A nanobody against a bacterial nucleotidyl transferase domain protein

The starting design is a nanobody that sits against a helix of its target and the loop that follows it. The target is a bacterial polymerase nucleotidyl transferase domain-containing protein, possibly just one domain of it. Every structure and binding outcome described here is computed, not measured.

Target sequence: MPNIQLIIKAIRETLNPKKIILFGSYSRGEQKKDSDIDLAVIRKSPYKLGQRAKVSRYLINVGYDWEISPDIHIFSEKEFNNRLKNNSLFIREIMKGKTVYAV

Starting nanobody: QVQLVESGGGLVQAGGSLRLSCAASGSISSIEFMGWYRQAPGKERELVAAIVLSNGKTYYADSVKGRFTISRDNAKNTVYLQMNSLKPEDTAVYYCAAVDVDTFKRYWGQGTQVTVSS

Backbone model:
């Protein structure tokens, strides 16, 4: 398993999340050699341009090994809940995942 | 899309030196991290050296510290790996890697063979 705890720390230090959900192939144990680690990040505040770069810059500056890349999807609570109410297939995929951090 | 082109590999005797180059091209404005991985026969690919392009901070595997130096030429979108005091255990295919900080995508080059004879 890639260093998911370091990824969680990077997200916590840069985005102040309410919840982080691991989903996709890594959550199901179906990952291939080239699979990304899919993470949903749910925050109180809306997504703002540059937030993904804050996480990746944290990771590159602490020496994260990029053999396995994370793929981070950022939502506000409001946006996440609205898409869930509207039966978004992507949000339903996230809901099948594993909560790896919550406040 | 990002393309990475490695060069500089070859056959060298133990104690010798080689300099690898990796030129990045394509949609590279958000590439802020580049480095070198290597894979010896029958082993997992491992990080060798990396550099943060924006600030020049470097990282090295313990096995290469003091012998290898990574550097950058941002004007040419190129990183270099100076490999000195080479040992037979440095024999591997060396892959350039790059990270797009906006998308989290990691790109690989095709690899260049380094063979160190005893």
């Amino acid at each position: 398993m890639p260093n998911i705890q370091l990824i969680i720390k990077a997200i916590r230090e840069t985005l102040n999340p309410k919840k982080i959900i691991l989903f996709g192939s890594y959550s199901r144990g179906e990952q291939k050699k080239d699979s990304d680690i899919d993470l949903a990040v749910i925050r109180k505040s809306p997504y703002k341009l540059g937030q993904r770069a804050k996480v990746s810059r944290y990771l590159i500056n602490v020496g994260y090994d990029w053999e396995i890349s994370p793929d981070i999807h950022i939502f506000s609570e409001k946006e996440f809940n609205n898409r869930l109410k509207n039966n978004s297939l992507f949000i339903r995929e996230i809901m099948k995942g594993k909560t790896v951090y919550a406040v | 899309q990002v393309q990475l082109v490695e060069s500089g590999g070859g056959l060298v005797q133990a104690g010798g030196s080689l300099r690898l180059s990796c030129a990045a091209s394509g949609s590279i404005s958000s590439i802020e991290f580049m480095g070198w991985y290597r894979q010896a026969p029958g082993k997992e690919r491992e990080l060798v050296a990396a550099i943060v392009l924006s600030n020049g901070k470097t990282y090295y595997a313990d096995s290469v510290k003091g012998r290898f130096t990574i550097s950058r030429d941002n004007a040419k979108n190129t990183v270099y790996l100076q490999m000195n005091s080479l040992k037979p255990e440095d024999t591997a295919v060396y892959y350039c890697a790059a990270v797009d900080v906006d998308t989290f995508k990691r790109y690989w080059g095709q690899g260049t063979q380094v063979t160190v004879s005893s």

Residues are numbered sequentially along each chain, not by an antibody convention. The binder's CDR3 lies along the target helix at Arg52, Val55, Ser56 and Arg57, with binder Phe104 also reaching target Trp66, Pro70 and Ile72. From CDR1, Glu32 pairs with target Arg57, and Phe33 rests on target Ile60 and Trp66. CDR2 meets the end of the helix around target Asn61, while framework residues Tyr37, Arg45 and Trp108 gather around Glu67 in the target loop.

Each mutant carries one edit to the binder and is compared with the parent, meaning the best design so far.

Mutant 1. In this binder, serine in place of Asn55 is predicted to reduce binding. The CDR2 asparagine hydrogen-bonds to target Asn61, whereas serine finds no stable partner, probably because it is too short. Binder Val52 also loses its contact with target Ile60, so the effect spreads along CDR2. The starting design remains the parent.

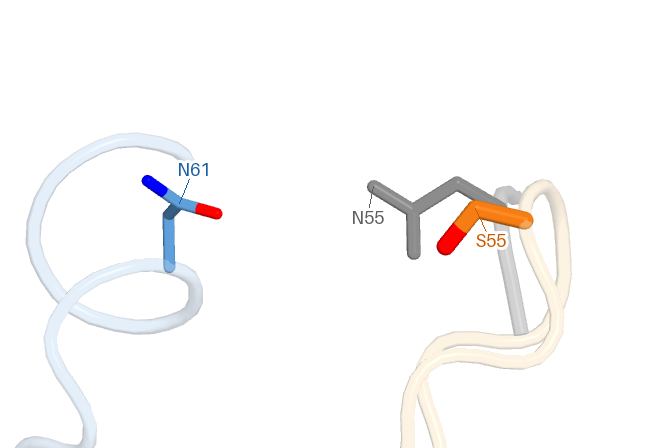
Serine in place of binder Asn55 near target Asn61, with the old side chain gray, the new one orange and the target blue. The close-ups each come from a single predicted structure, whose polar contacts are dashed; the discussion ignores those that don't recur across predictions.

Mutant 2. The edit is alanine in place of Tyr59, and the computed verdict is a loss. This CDR2 tyrosine hydrogen-bonds to the backbone of target Asn61 and lies against Gly63. Alanine keeps neither contact, and binder Val52 and Asn55 lose their holds on target Ile60 and Asn61. The ring may help seat the whole loop, and it stays.

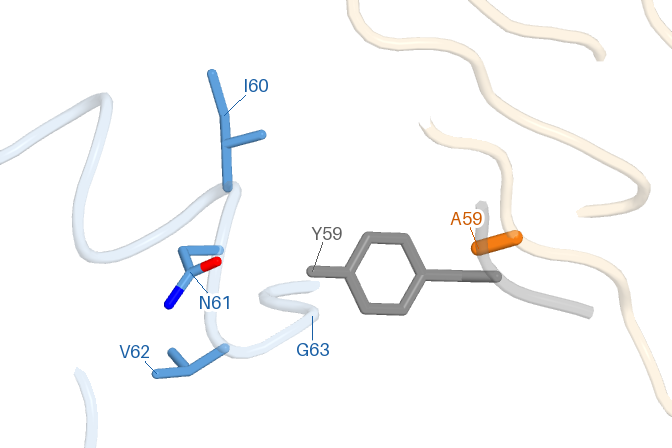
Alanine in place of binder Tyr59, with target Ile60, Asn61, Val62 and Gly63.

Mutant 3. The variant with alanine in place of Asp102 is expected to bind on par with the parent. This CDR3 residue hydrogen-bonds to target Arg52 through its backbone, which alanine does equally well. The acidic side chain therefore seems dispensable, but with nothing gained the edit is not kept.

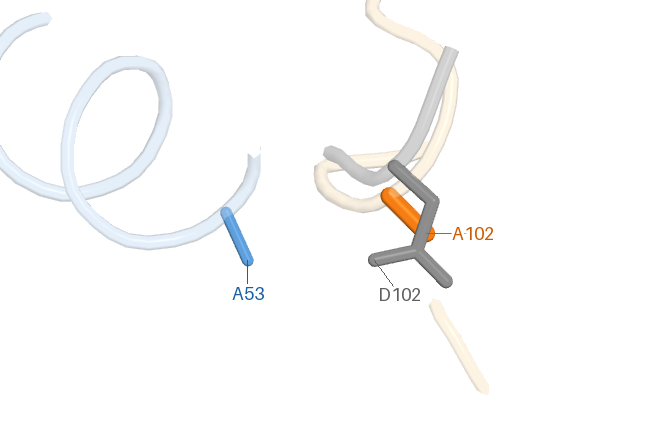
Alanine in place of binder Asp102, with target Ala53.

Mutant 4. With phenylalanine in place of Val101, predicted binding is severely compromised. The CDR3 valine fits against target Ser56 and Arg57, and its backbone hydrogen-bonds to Ser56. The mutant yields no reliable model of the complex, so there are no new contacts to read. A ring may be too large this close to the helix, and valine stays.

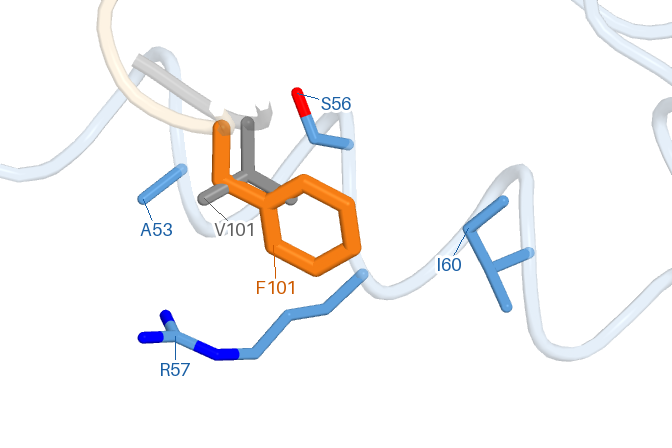
Phenylalanine in place of binder Val101, with target Ala53, Ser56, Arg57 and Ile60.

Mutant 5. With serine in place of Val101, the binder is predicted to bind far more loosely. Again no placement can be trusted. Serine is small, so crowding cannot explain both results at this position. Valine's branched, nonpolar surface against target Ser56 and Arg57 presumably matters too, and the edit is dropped.

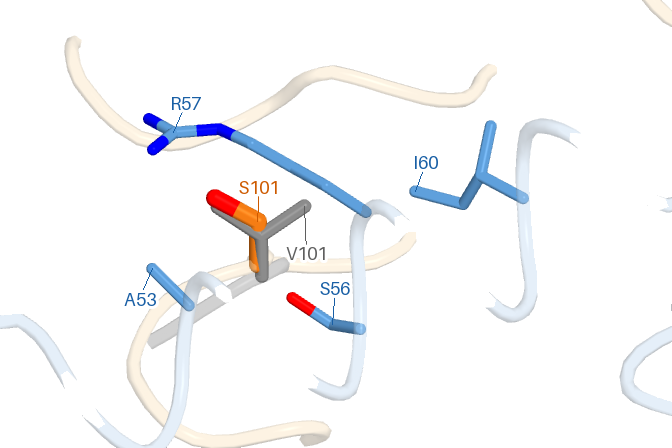
Serine in place of binder Val101, with target Ala53, Ser56, Arg57 and Ile60.

Mutant 6. Tyrosine in place of Val101 appears highly detrimental to predicted binding. Adding a hydroxyl to the ring still leaves the binder without a dependable position on the target. Taken together, the substitutions here suggest a snug site that needs a compact, nonpolar side chain, so valine remains.

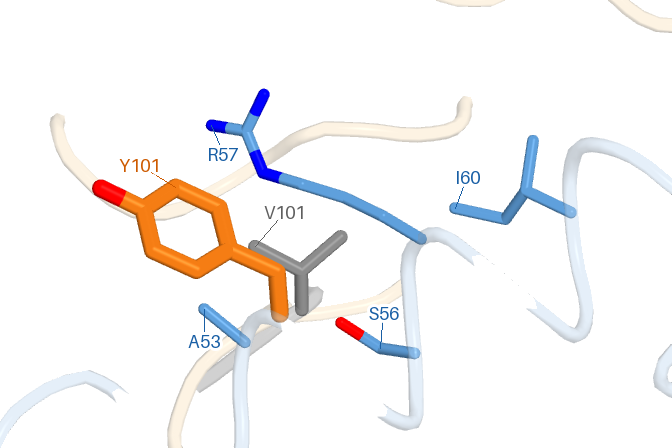
Tyrosine in place of binder Val101, with target Ala53, Ser56, Arg57 and Ile60.

Mutant 7. In this binder, tryptophan in place of Phe33 is predicted to boost binding. Both CDR1 rings lie on target Ile60 and Trp66, but the larger indole plausibly covers more of that hydrophobic patch. Binder Leu47, in the framework, also comes into contact with target Asp65. This mutant becomes the parent, and Trp33 is carried forward.

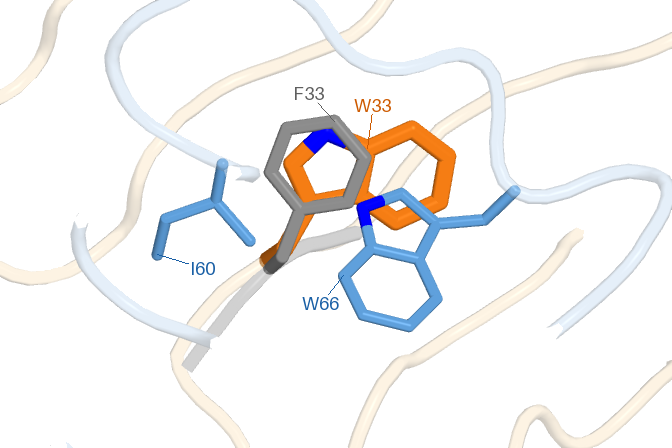
Tryptophan in place of binder Phe33, with target Ile60 and Trp66.

Mutant 8. For phenylalanine in place of Glu32, the computed verdict is a large loss. The CDR1 glutamate forms a salt bridge with target Arg57, which an uncharged ring cannot do. No credible bound arrangement emerges, so lost charge and added bulk are both possible causes. Glutamate is retained.

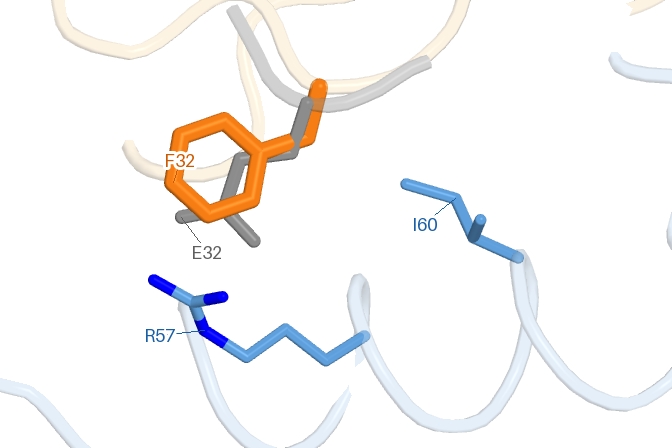
Phenylalanine in place of binder Glu32, with target Arg57 and Ile60.

Mutant 9. The variant with tyrosine in place of Phe104 is expected to bind much like the parent. In CDR3, phenylalanine fills a pocket lined by target Arg52, Val55, Ser56, Trp66, Pro70 and Ile72. Tyrosine adds a hydrogen bond to the Arg52 backbone but gives up Val55 and Trp66, and binder Trp108 leaves target Glu67. These changes may cancel, and the parent is unchanged.

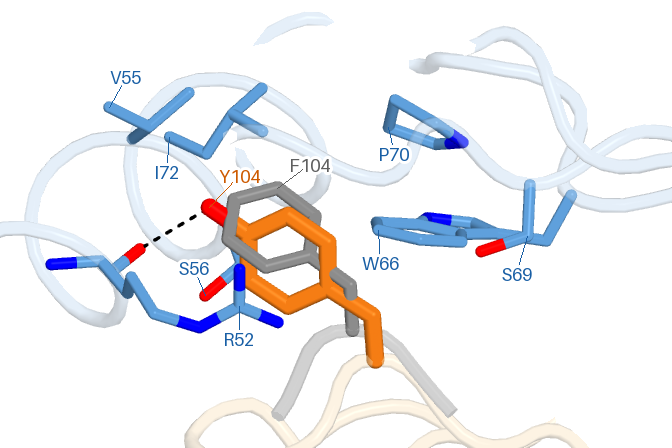
Tyrosine in place of binder Phe104, with target Arg52, Val55, Ser56, Trp66, Ser69, Pro70 and Ile72.

Mutant 10. If serine is put in place of Asp102, modelled binding is essentially unaffected. The backbone hydrogen bond to target Arg52 gives way to glancing contact with Arg52 and Ser56. Even that bond seems to contribute little, which fits the tolerance of alanine here. The parent keeps aspartate.

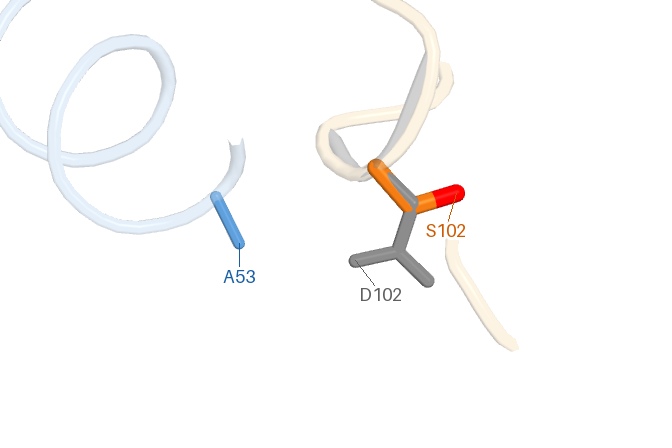
Serine in place of binder Asp102, with target Ala53.

Mutant 11. With isoleucine in place of Glu32, the binder is expected to bind much more weakly. The model cannot settle on a complex. Isoleucine and phenylalanine differ in size and shape, yet both remove the charge facing target Arg57. That points to the salt bridge as the likely requirement, and the edit is set aside.

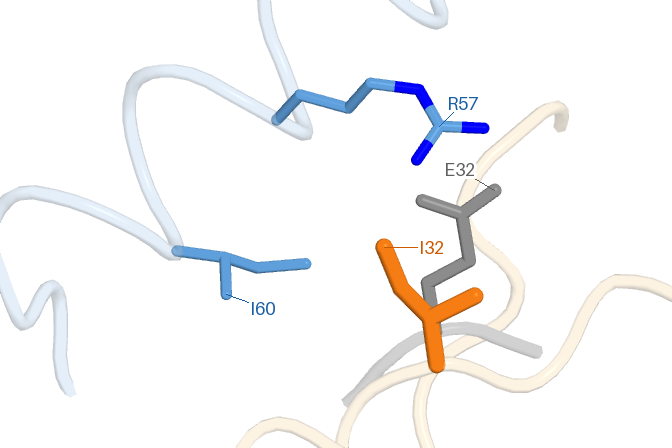
Isoleucine in place of binder Glu32, with target Arg57 and Ile60.

Mutant 12. Leucine in place of Val99 appears inconsequential for predicted binding. Either side chain rests on target Trp66 from the base of CDR3. Nearby, binder Arg106 gains a salt bridge with target Asp36 and contact with Ser69, while binder Val101 and Trp108 lose their packing against target Arg57 and Glu67, respectively. The rearrangement seems an even trade and is not carried forward.

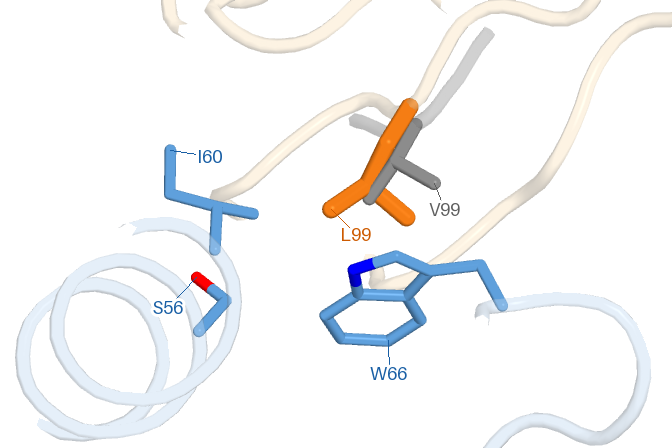
Leucine in place of binder Val99, with target Ser56, Ile60 and Trp66.

Mutant 13. In this binder, aspartate in place of Phe104 is predicted to reduce binding sharply. Aspartate touches target Arg52 and hydrogen-bonds to Ser56, but loses Val55, Trp66, Pro70 and Ile72, along with the backbone bond to Ser69. New packing between binder Glu32 and target Arg57 does not compensate. A short, charged group probably leaves the hydrophobic pocket unfilled, and the edit is discarded.

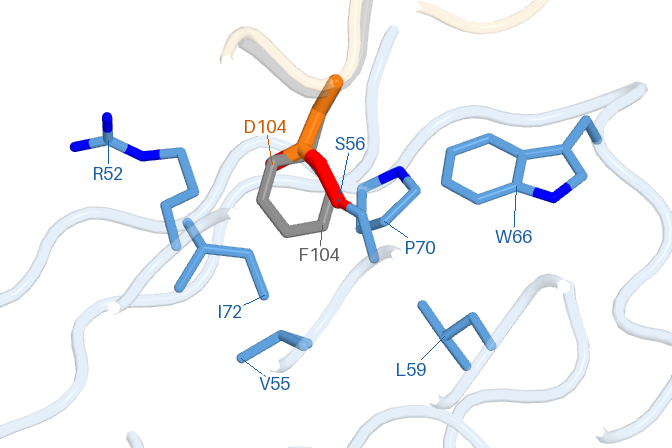
Aspartate in place of binder Phe104, with target Arg52, Val55, Ser56, Leu59, Trp66, Pro70 and Ile72.

Mutant 14. For glutamate in place of Val99, the computed verdict is a heavy loss. Valine and leucine both offer target Trp66 a nonpolar surface, whereas glutamate gives no trustworthy complex. Burying a charge beside that ring would cost favorable interactions with water, which may explain the result. Valine stays.

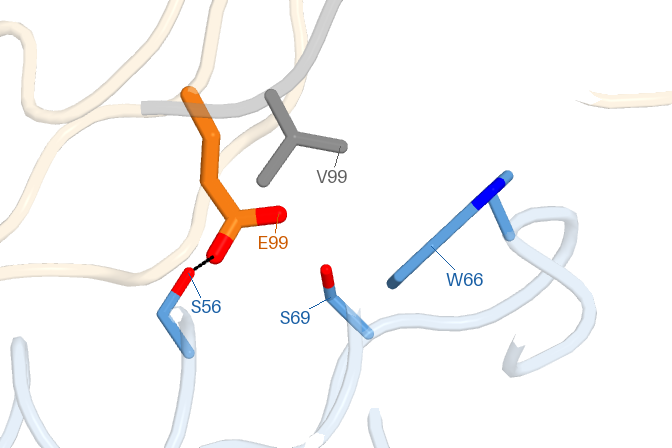
Glutamate in place of binder Val99, with target Ser56, Trp66 and Ser69.

Mutant 15. The variant with phenylalanine in place of Val52 is expected to bind far more weakly than the parent. The CDR2 valine touches target Ile60, and the ring reaches Arg57 too. Binder Lys57 and Val101 gain contacts with target Asn61 and Ala53, respectively. However, binder Tyr37 exchanges its hydrogen bonds to target Asp65 and the Trp66 and Glu67 backbone for a bond to the Asp65 backbone. The extra bulk may shift the binder against the target loop, and the edit is not kept.

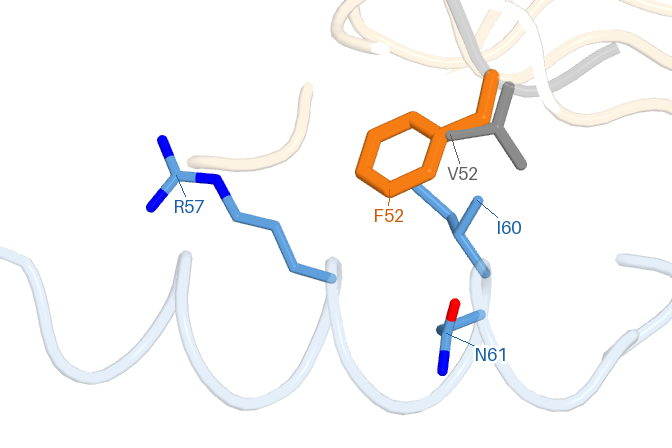
Phenylalanine in place of binder Val52, with target Arg57, Ile60 and Asn61.

Mutant 16. With tryptophan in place of Phe104, modelled binding is compromised. The indole keeps the pocket contacts and adds hydrogen bonds to target Ser56 and the Arg52 backbone, though binder Trp108 loses target Glu67. Contacts alone do not explain the result, since tyrosine loses that same Trp108 contact without a predicted penalty. The pocket may be overfilled, and the parent stands.

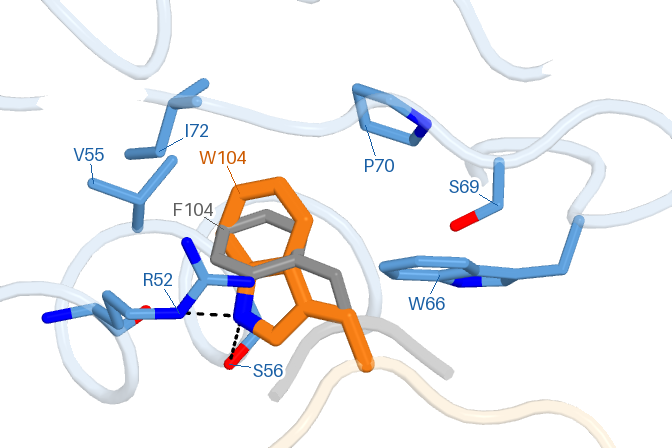
Tryptophan in place of binder Phe104, with target Arg52, Val55, Ser56, Trp66, Ser69, Pro70 and Ile72.

Mutant 17. With methionine in place of Phe104, the binder is predicted to bind more tightly. Methionine packs against target Arg52, Val55, Ser56, Pro70 and Ile72, while giving up Trp66 and the backbone bond to Ser69. No added contact accounts for the gain, but a flexible, nonpolar chain may fit the pocket with less strain than a ring. This mutant, carrying Trp33 and Met104, becomes the parent.

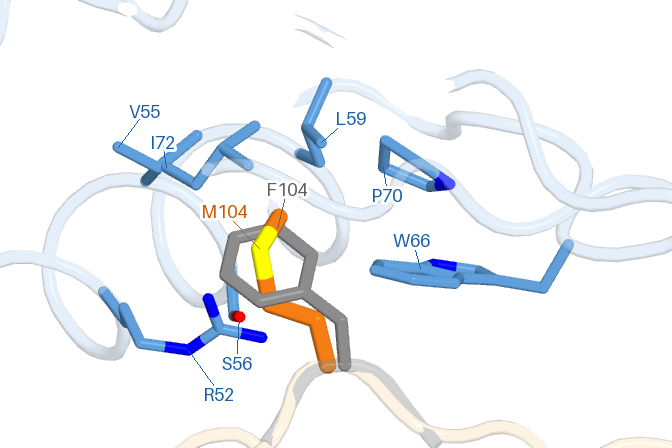
Methionine in place of binder Phe104, with target Arg52, Val55, Ser56, Leu59, Trp66, Pro70 and Ile72.

Mutant 18. Leucine in place of Lys57 appears to make little difference to predicted binding. The CDR2 lysine hydrogen-bonds to the backbone of target Asn61, and leucine leans on the same residue instead. Either kind of contact seems adequate here, so the parent keeps lysine.

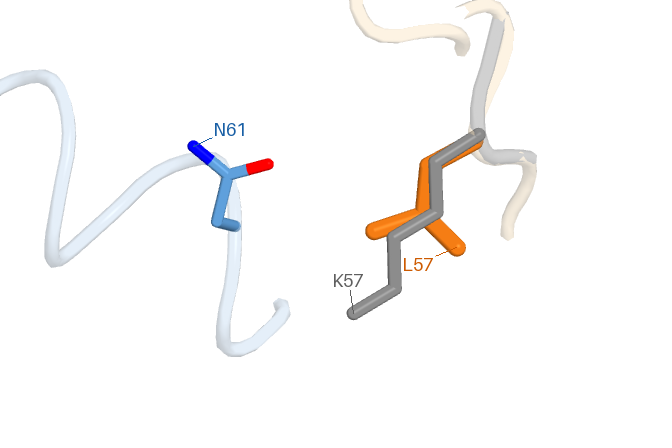
Leucine in place of binder Lys57, with target Asn61.

Mutant 19. In this binder, leucine in place of Thr103 is not expected to alter binding. In the current parent this CDR3 threonine only grazes target Arg52, while leucine forms a backbone hydrogen bond to it. As at binder position 102, that kind of bond seems to matter little, and the edit is not adopted.

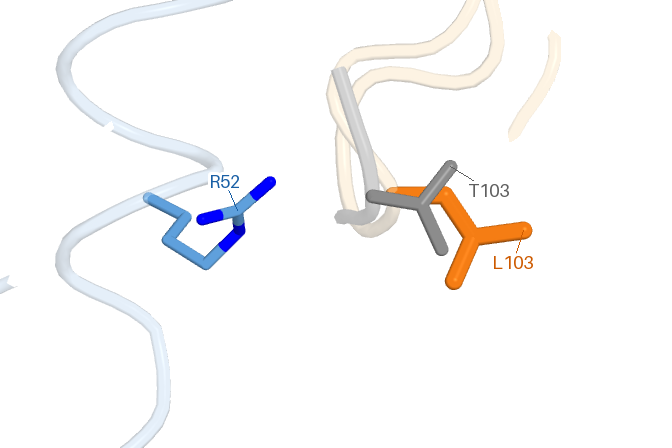
Leucine in place of binder Thr103, with target Arg52.

The best design overall is mutant 17, with tryptophan in place of Phe33 and methionine in place of Phe104. It is predicted to bind far better than the starting design, and its interface is modelled with confidence.

Final nanobody: QVQLVESGGGLVQAGGSLRLSCAASGSISSIEWMGWYRQAPGKERELVAAIVLSNGKTYYADSVKGRFTISRDNAKNTVYLQMNSLKPEDTAVYYCAAVDVDTMKRYWGQGTQVTVSS

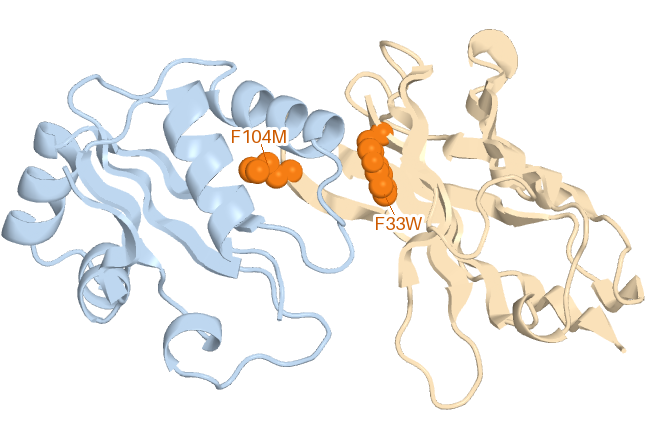
The whole final complex, with the target pale blue, the binder pale orange and the changed side chains, Trp33 and Met104, as orange spheres.

For this target, the predictions favor nonpolar side chains sized to each site. Binder position 33 does best with a broad aromatic ring over target Ile60 and Trp66. Position 104 prefers methionine in the pocket around target Val55, Pro70 and Ile72, with phenylalanine and tyrosine behind it. Positions 52 and 101 favor a compact valine against the helix, and position 99 accepts valine or leucine beside target Trp66.

The predictions also favor keeping binder Glu32 opposite target Arg57 and binder Asn55 at target Asn61. Binder Tyr59 is worth retaining on the evidence of the starting design, although it makes no steady contact in the final model. The hydrogen bonds from binder Tyr37 to the target loop may matter too, but that residue is never edited directly. Binder positions 57, 102 and 103 tolerate the substitutions tried.

The binder edits to avoid, according to these models, are rings at 52 or 101, serine at 55 or 101, alanine at 59, acidic residues at 99 or 104, tryptophan at 104, and nonpolar replacements at 32. Throughout, the predictions seem to favor a good fit over additional contacts.